How can a binder grip a surface where acidic side chains crowd around a few aromatic and aliphatic ones? Covering nonpolar groups is favorable, but carboxylates stripped of water need new partners. This is the problem posed by a site on a predicted Fe-Mo cluster-binding protein of the NifX family, from Clostridium.

Target sequence: MSYRIAVGSGDGVFVDQHFATALQFLIYEVNGEEYDFIESRSNRIDCECSEYHKNKFSPLTEKINDCRAVLVGRIGPGAQNALKEQGIDSYDIQESIDVALEKLIDYYNKTDSKLKI

Starting binder, a nanobody: QVQLQESGGGLVQPGGSLRLSCAASGFTVSTANLYWVRQAPEKGLEWVSTILGEEGLTYYADSVKGRFTVSRDNAKNTLYLQMNSLKPEDAAQYYCAKDRNSIRDDPDKYRGQGTQVTVSS

Numbering runs sequentially along each chain and follows no antibody scheme. However believable, all structures and binding effects here are computed rather than measured. Each variant is made from the incumbent, the best design so far.

## Variant 1: position 99

Q: In the binder's CDR3 loop, D99 has no stable contact with the target. What does D to Q at position 99 do?

A: It is predicted to improve binding, and the variant becomes the incumbent. Q99 lies against target Y28 and D98 and hydrogen-bonds to both, while binder R100 trades its salt bridge with target D98 for hydrogen bonds and packing. A longer, neutral amide probably suits this acidic spot better than a carboxylate.

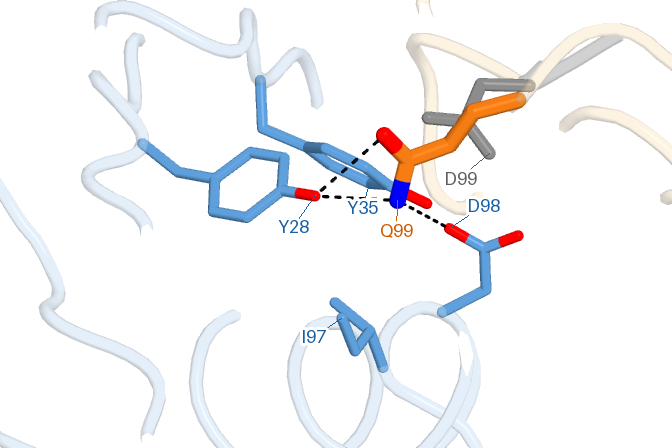
D to Q at position 99 near target Y28 and D98, with the old side chain gray, the new orange and target residues blue. Only one of the repeated predictions is pictured each time, with dashes for its possible hydrogen bonds; the text counts only contacts that most of the models share.

## Variant 2: positions 57 and 104

Q: Binder L57 grazes target S40, and binder R104 rests against target E33, forming a salt bridge. What follows from L to H at position 57 with R to Y at position 104?

A: Predicted binding hardly moves, so the incumbent stays. H57 still only grazes S40, and Y104 touches E33 without the salt bridge, which may be dispensable.

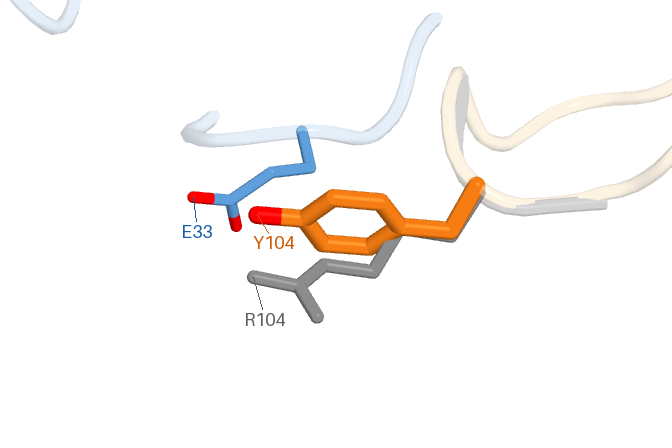
R to Y at position 104, beside target E33.

## Variant 3: position 102

Q: Binder S102 only brushes target E33, E34 and Y35. How does S to H at position 102 fare?

A: This mutation is predicted to boost binding and is carried forward. H102 settles against target E33 and E34, and binder R104 gains a salt bridge with target E102. The ring likely covers surface that serine is too small to reach.

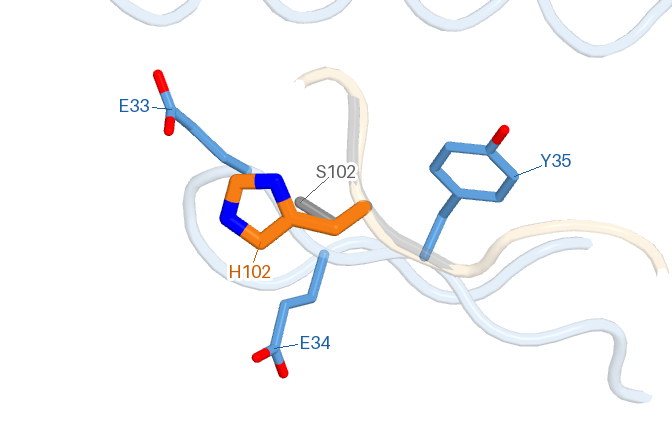
S to H at position 102, with target E33, E34 and Y35.

## Variant 4: positions 99 and 103

Q: Binder Q99 hydrogen-bonds to target Y28 and D98. Binder I103 pairs its backbone with target E33 and nestles among target E33, Y35, E102 and I105. What about Q to V at position 99 plus I to P at position 103?

A: Together they are predicted to impair binding severely, and both are dropped. The nanobody docks differently, with V99 on target D11, V13 and F14, and P103 on target F14 and Q94. Valine lacks the amide and proline lacks a backbone NH, so either could be responsible.

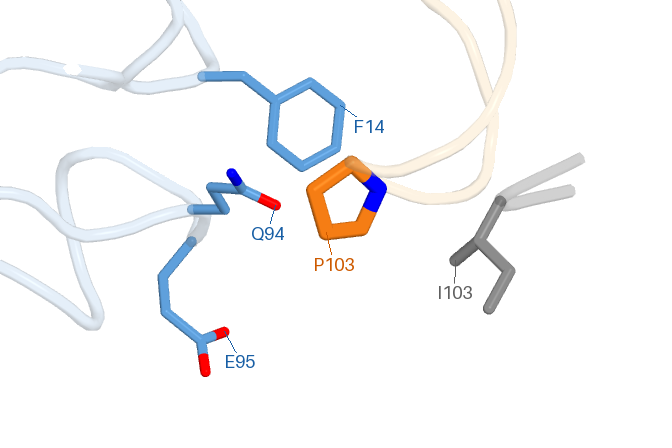
I to P at position 103 near target F14 and Q94, with the old binder overlaid on the new pose.

## Variant 5: position 99

Q: Binder Q99 spans target Y28 and D98. What comes of Q to H at position 99?

A: The mutation is predicted to diminish binding sharply, so Q99 stays. H99 hydrogen-bonds to target D98 and the backbone of target G12, but loses Y28 and the close fit against D98. A rigid ring apparently cannot copy glutamine's geometry.

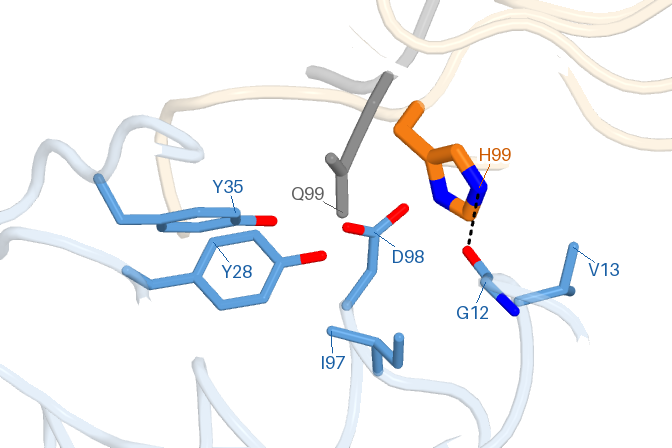
Q to H at position 99, among target G12, Y28 and D98.

## Variant 6: position 52

Q: In CDR2, binder L52 sits against target G12, L26 and F37. What is the effect of L to M at position 52?

A: Binding is predicted to stay much the same, and leucine remains. M52 meets the same residues, while binder E55 gains a hydrogen bond to target S40. This nonpolar patch seems to accept either hydrophobic side chain.

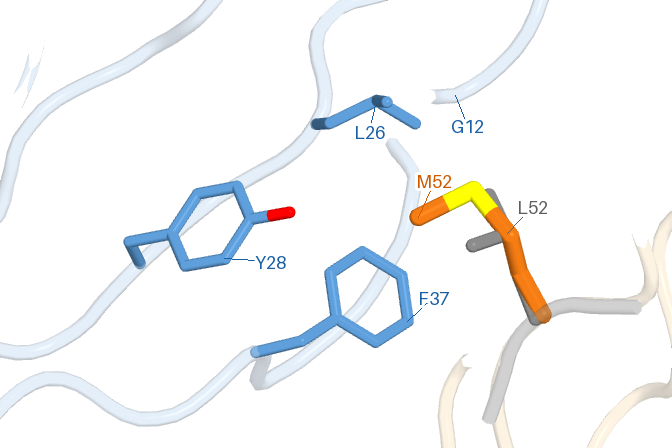
L to M at position 52, facing target G12, L26 and F37.

## Variant 7: position 100

Q: Binder R100 leans on target D98, hydrogen-bonds to its backbone and to target Y35, and forms a salt bridge with target E102. What happens with R to G at position 100?

A: It is predicted to impair binding and is discarded. G100 scarcely reaches Y35 and D98, and binder R104 also loses its bridge to E102. Removing a long, positive side chain probably costs both packing and attraction to the acidic helix.

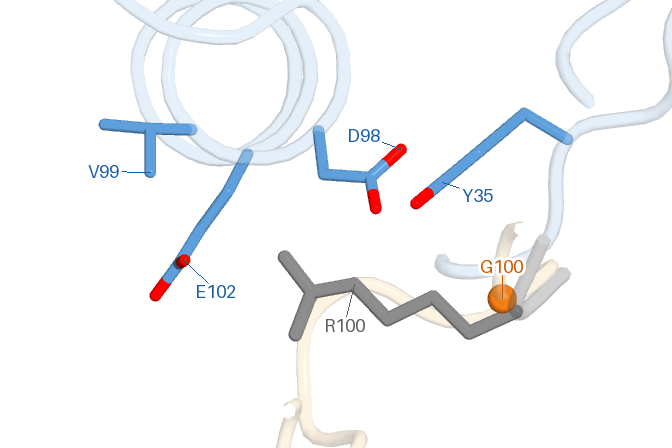
R to G at position 100, near target Y35, D98 and E102.

## Variant 8: positions 101 and 102

Q: Binder N101 shares a backbone hydrogen bond with target Y35, and binder H102 covers target E33 and E34. How do N to G at position 101 and H to S at position 102 fare together?

A: The pair is predicted to diminish binding, so the incumbent stands. G101 keeps the backbone bond, but S102 makes only glancing contact and binder R104 loses its bridge to target E102. Undoing variant 3 is the likely cause, though this variant alone cannot separate the mutations.

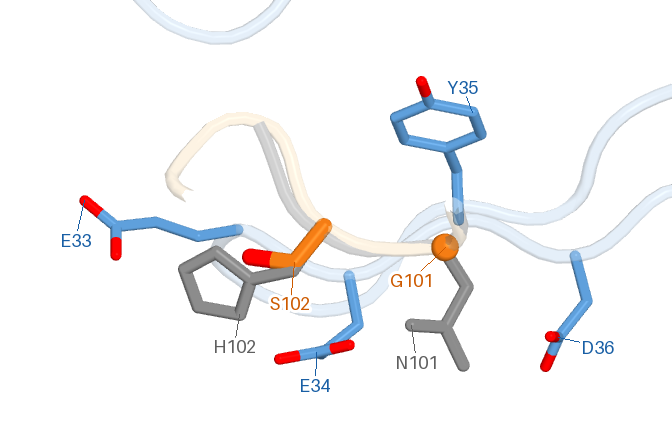
N to G at position 101 and H to S at position 102, along target E33 to D36.

## Variant 9: position 100

Q: Binder R100 engages target Y35, D98 and E102. What does R to K at position 100 do?

A: Little change in binding is predicted, and arginine is retained. K100 loses the hydrogen bonds but lies along Y35 and D98 and keeps the salt bridge with E102. Length and positive charge may be enough here.

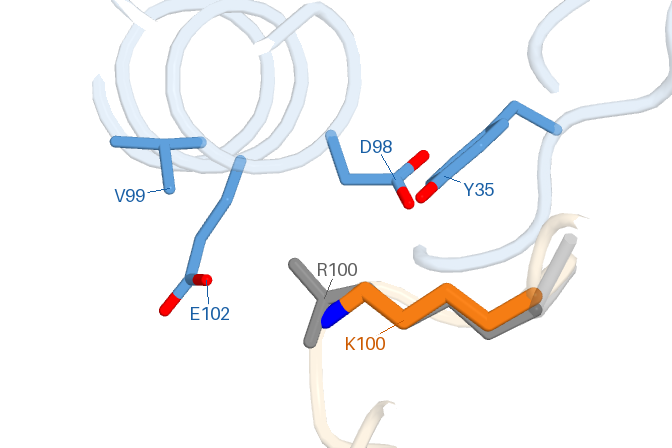
R to K at position 100, with target Y35, D98 and E102.

## Variant 10: position 99

Q: The amide-bearing binder Q99 contacts target Y28 and D98. What follows from Q to N at position 99?

A: This is predicted to impair binding greatly and is rejected. No reliable docking arrangement emerges, so new contacts cannot be described. Asparagine is one methylene shorter and plausibly cannot reach both partners.

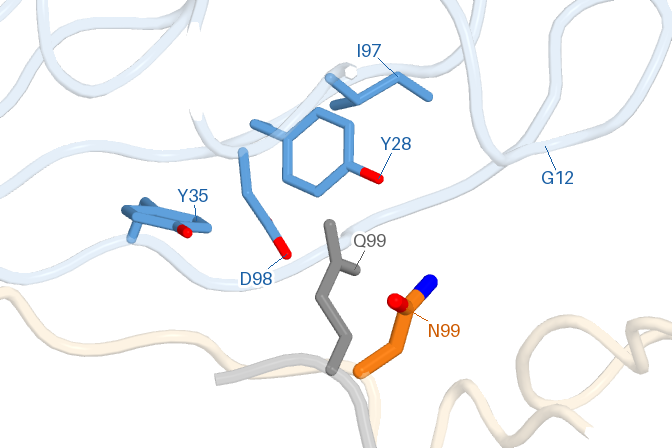
Q to N at position 99, overlaid on the earlier design's pose beside target Y28 and D98.

## Variant 11: positions 54 and 59

Q: Binder E54 has no lasting target contact. Binder Y59 lies over target G10, D11 and Q24, hydrogen-bonding to Q24. What about E to G at position 54 with Y to F at position 59?

A: The combination is predicted to improve binding and becomes the incumbent. F59 covers the same residues without the hydrogen bond, and G54 still has no steady partner. Binder N33 gains a hydrogen bond to target Y28, and binder L57 meets target Q24. Less negative charge, a freer loop or the missing hydroxyl could help, but neither mutation can be credited alone.

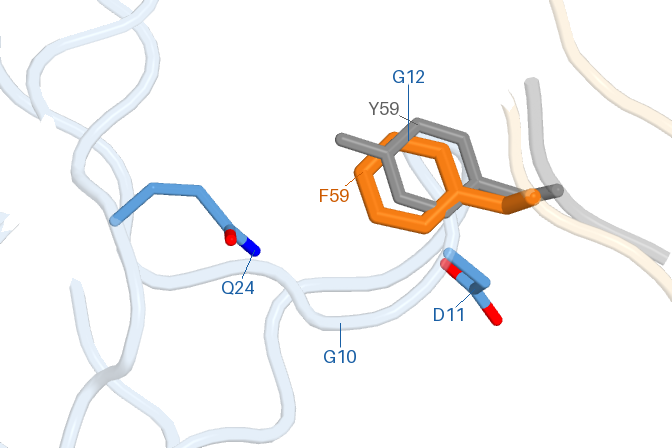
Y to F at position 59, over target G10, D11 and Q24.

## Variant 12: position 103

Q: Binder I103 tucks among target E33, Y35, E102 and I105. What results from I to H at position 103?

A: Histidine is predicted to diminish binding, so isoleucine stays. H103 keeps the backbone pairing with E33 and adds hydrogen bonds to that backbone and to target D106, but leaves Y35 and I105. Binder R104 loses its bridges to E33 and E102. The new polar bonds seem a poor trade for an aliphatic fit.

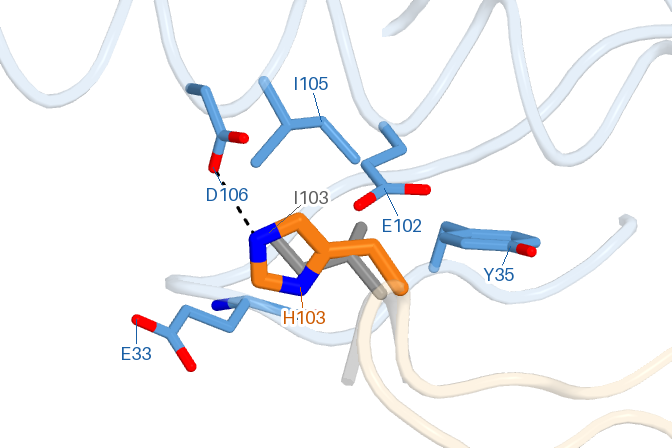
I to H at position 103, among target E33, Y35, I105 and D106.

## Variant 13: position 101

Q: Binder N101 pairs with target Y35 through its backbone. What does N to G at position 101 do alone?

A: Predicted binding holds level, and the incumbent is unchanged. G101 makes the same bond, which needs no side chain. This points to position 102 as the source of the loss in variant 8.

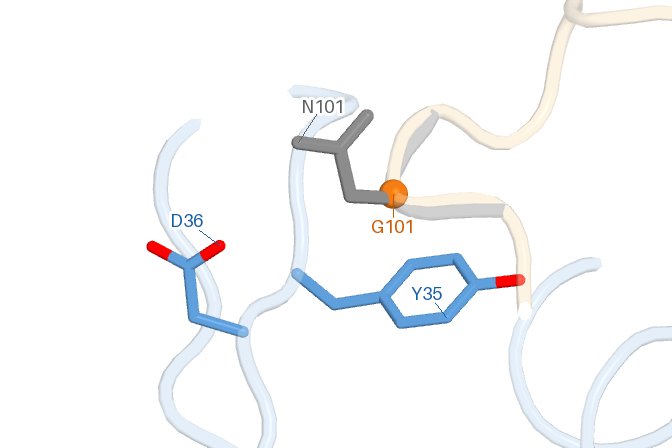
N to G at position 101, beside target Y35 and D36.

## Variant 14: positions 57 and 103

Q: Binder L57 now touches target Q24, while binder I103 contacts target E33, Y35, E102 and I105. What comes of L to N at position 57 with I to H at position 103?

A: They are predicted to impair binding, and neither is kept. N57 only skims target Q24 and S40. H103 retains isoleucine's neighbors this time and bonds to target D106, yet binder R104 again loses its bridge to E102. Histidine may suit this niche poorly even when it fits, though N57 could contribute.

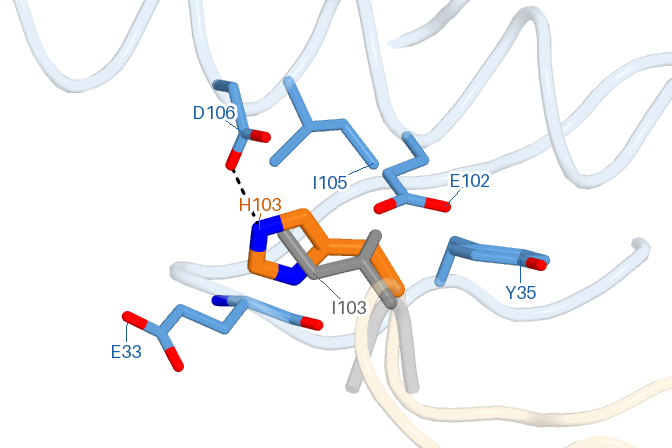
I to H at position 103, with target Y35, E102, I105 and D106.

## Variant 15: position 50

Q: Binder T50 hydrogen-bonds to the backbone of target D11. How does T to R at position 50 fare?

A: Arginine is predicted to diminish binding and is set aside. R50 presses against target G12 and V13 and bonds to the G12 backbone, while the binder's own Y35 loses its hold on both. The bulky side chain appears to displace a useful neighbor.

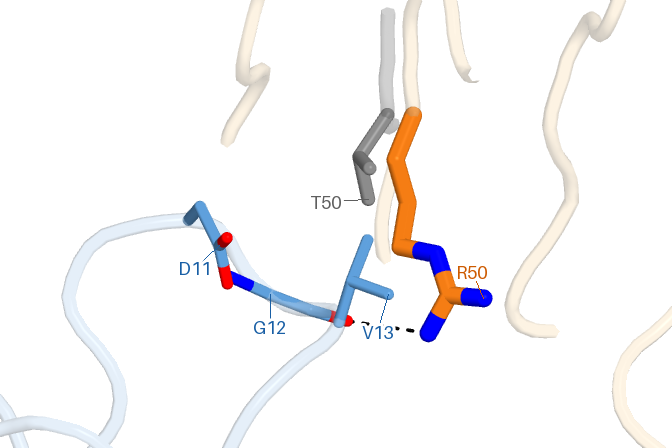
T to R at position 50, against target D11, G12 and V13.

## Variant 16: position 103

Q: Binder I103 occupies the niche lined by target E33, Y35, E102 and I105. What about I to L at position 103?

A: The swap is predicted to leave binding essentially unchanged, and I103 remains. L103 preserves these contacts and the backbone bond to E33, suggesting that aliphatic character matters more than exact branching.

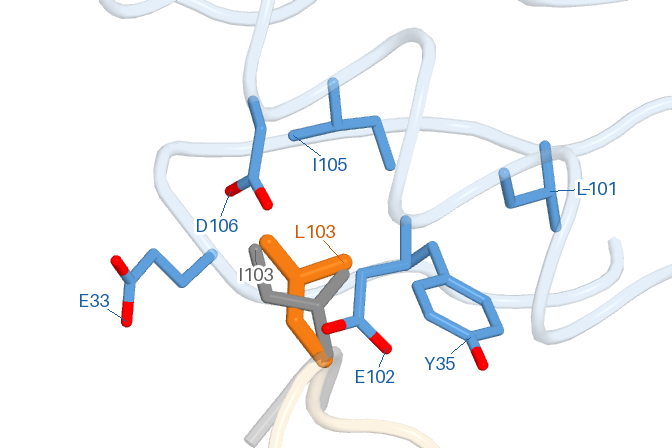
I to L at position 103, among target E33, Y35, E102 and I105.

## Variant 17: position 100

Q: Binder R100 still contacts target Y35, D98 and E102. What does R to K at position 100 do in the present incumbent?

A: Again the predicted effect is negligible, and arginine stays. K100 rests on Y35 and D98, now without the salt bridge to E102. That particular ion pair therefore seems less important than packing and general charge.

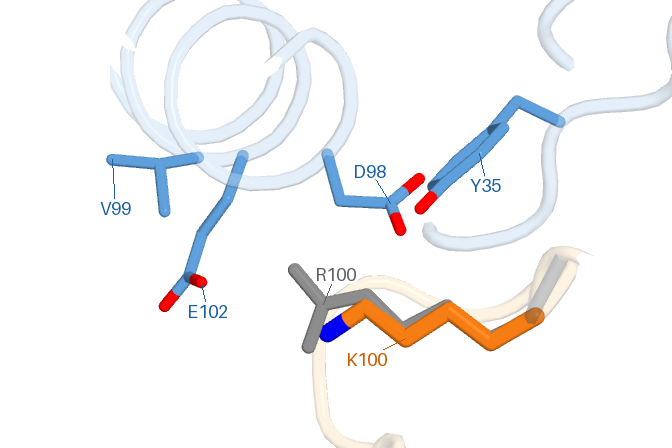
R to K at position 100, near target Y35, D98 and E102.

## Variant 18: positions 33 and 104

Q: In CDR1, binder N33 hydrogen-bonds to target Y28 and touches target F37. Binder R104 forms salt bridges with target E33, E102 and D106. What follows from N to P at position 33 with R to K at position 104?

A: Modelled binding is about equal, so neither is adopted. P33 keeps only F37, and K104 bridges only to E33. The lost polar contacts may be worth little, unless the mutations offset each other.

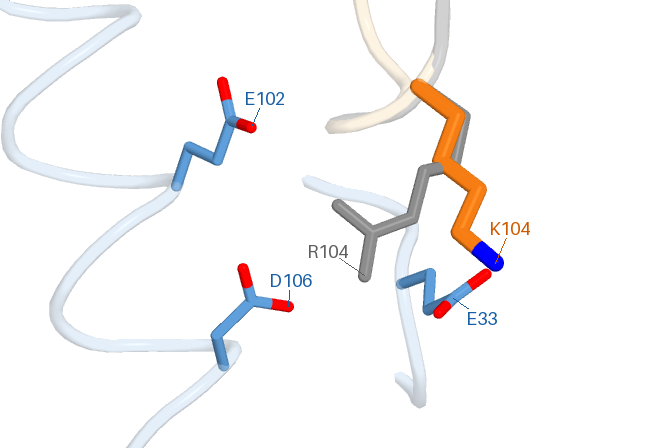
R to K at position 104, with target E33, E102 and D106.

## Variant 19: position 59

Q: Binder F59 covers target G10, D11 and Q24. What happens with F to L at position 59?

A: No appreciable shift in binding is predicted, and phenylalanine stays. L59 touches only D11. The contacts do not explain why the smaller footprint costs so little.

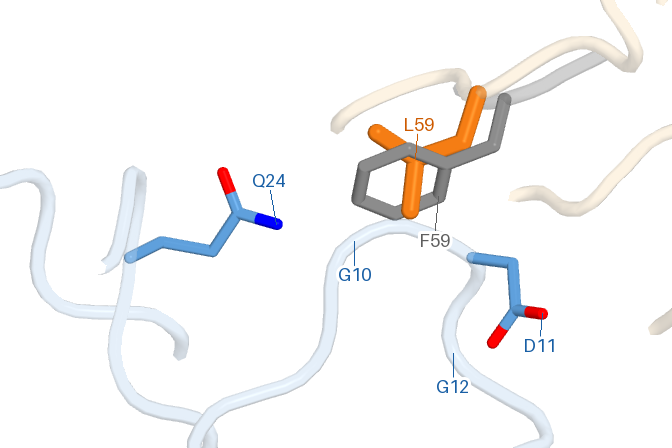
F to L at position 59, beside target G10, D11 and Q24.

## What the target wants

The best design is variant 11, predicted to bind far better than the start. It carries E to G at position 54, Y to F at position 59, D to Q at position 99 and S to H at position 102.

Final sequence: QVQLQESGGGLVQPGGSLRLSCAASGFTVSTANLYWVRQAPEKGLEWVSTILGGEGLTFYADSVKGRFTVSRDNAKNTLYLQMNSLKPEDAAQYYCAKQRNHIRDDPDKYRGQGTQVTVSS

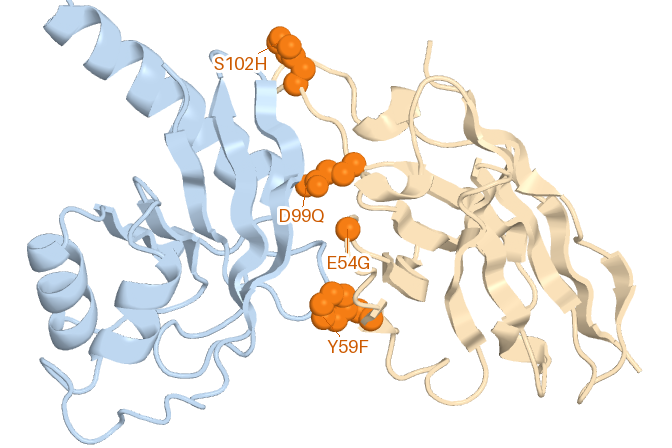
The final complex, with the target pale blue, the binder pale orange and side chains that differ from the start as orange spheres.

The predictions favor a CDR3 that pairs its backbone with target Y35 and E33 through binder positions 101 and 103. Around that pairing, they favor glutamine at 99 to span target Y28 and D98, a long positive side chain at 100, histidine over serine at 102, and isoleucine or leucine at 103 against target Y35 and I105. The side chains at 101 and 104 appear more negotiable.

In CDR2, they favor threonine over arginine at 50, leaving binder Y35 alongside W47 on target V13. Leucine or methionine at 52 covers target L26 and F37, and glycine at 54 works together with phenylalanine or leucine at 59.

The changes to avoid, by these predictions, are altering glutamine's reach or shape at 99, stripping the side chain from 100, placing histidine or probably proline at 103, and crowding position 50. Even on this acidic surface, an added positive charge or hydrogen bond is no substitute for fit.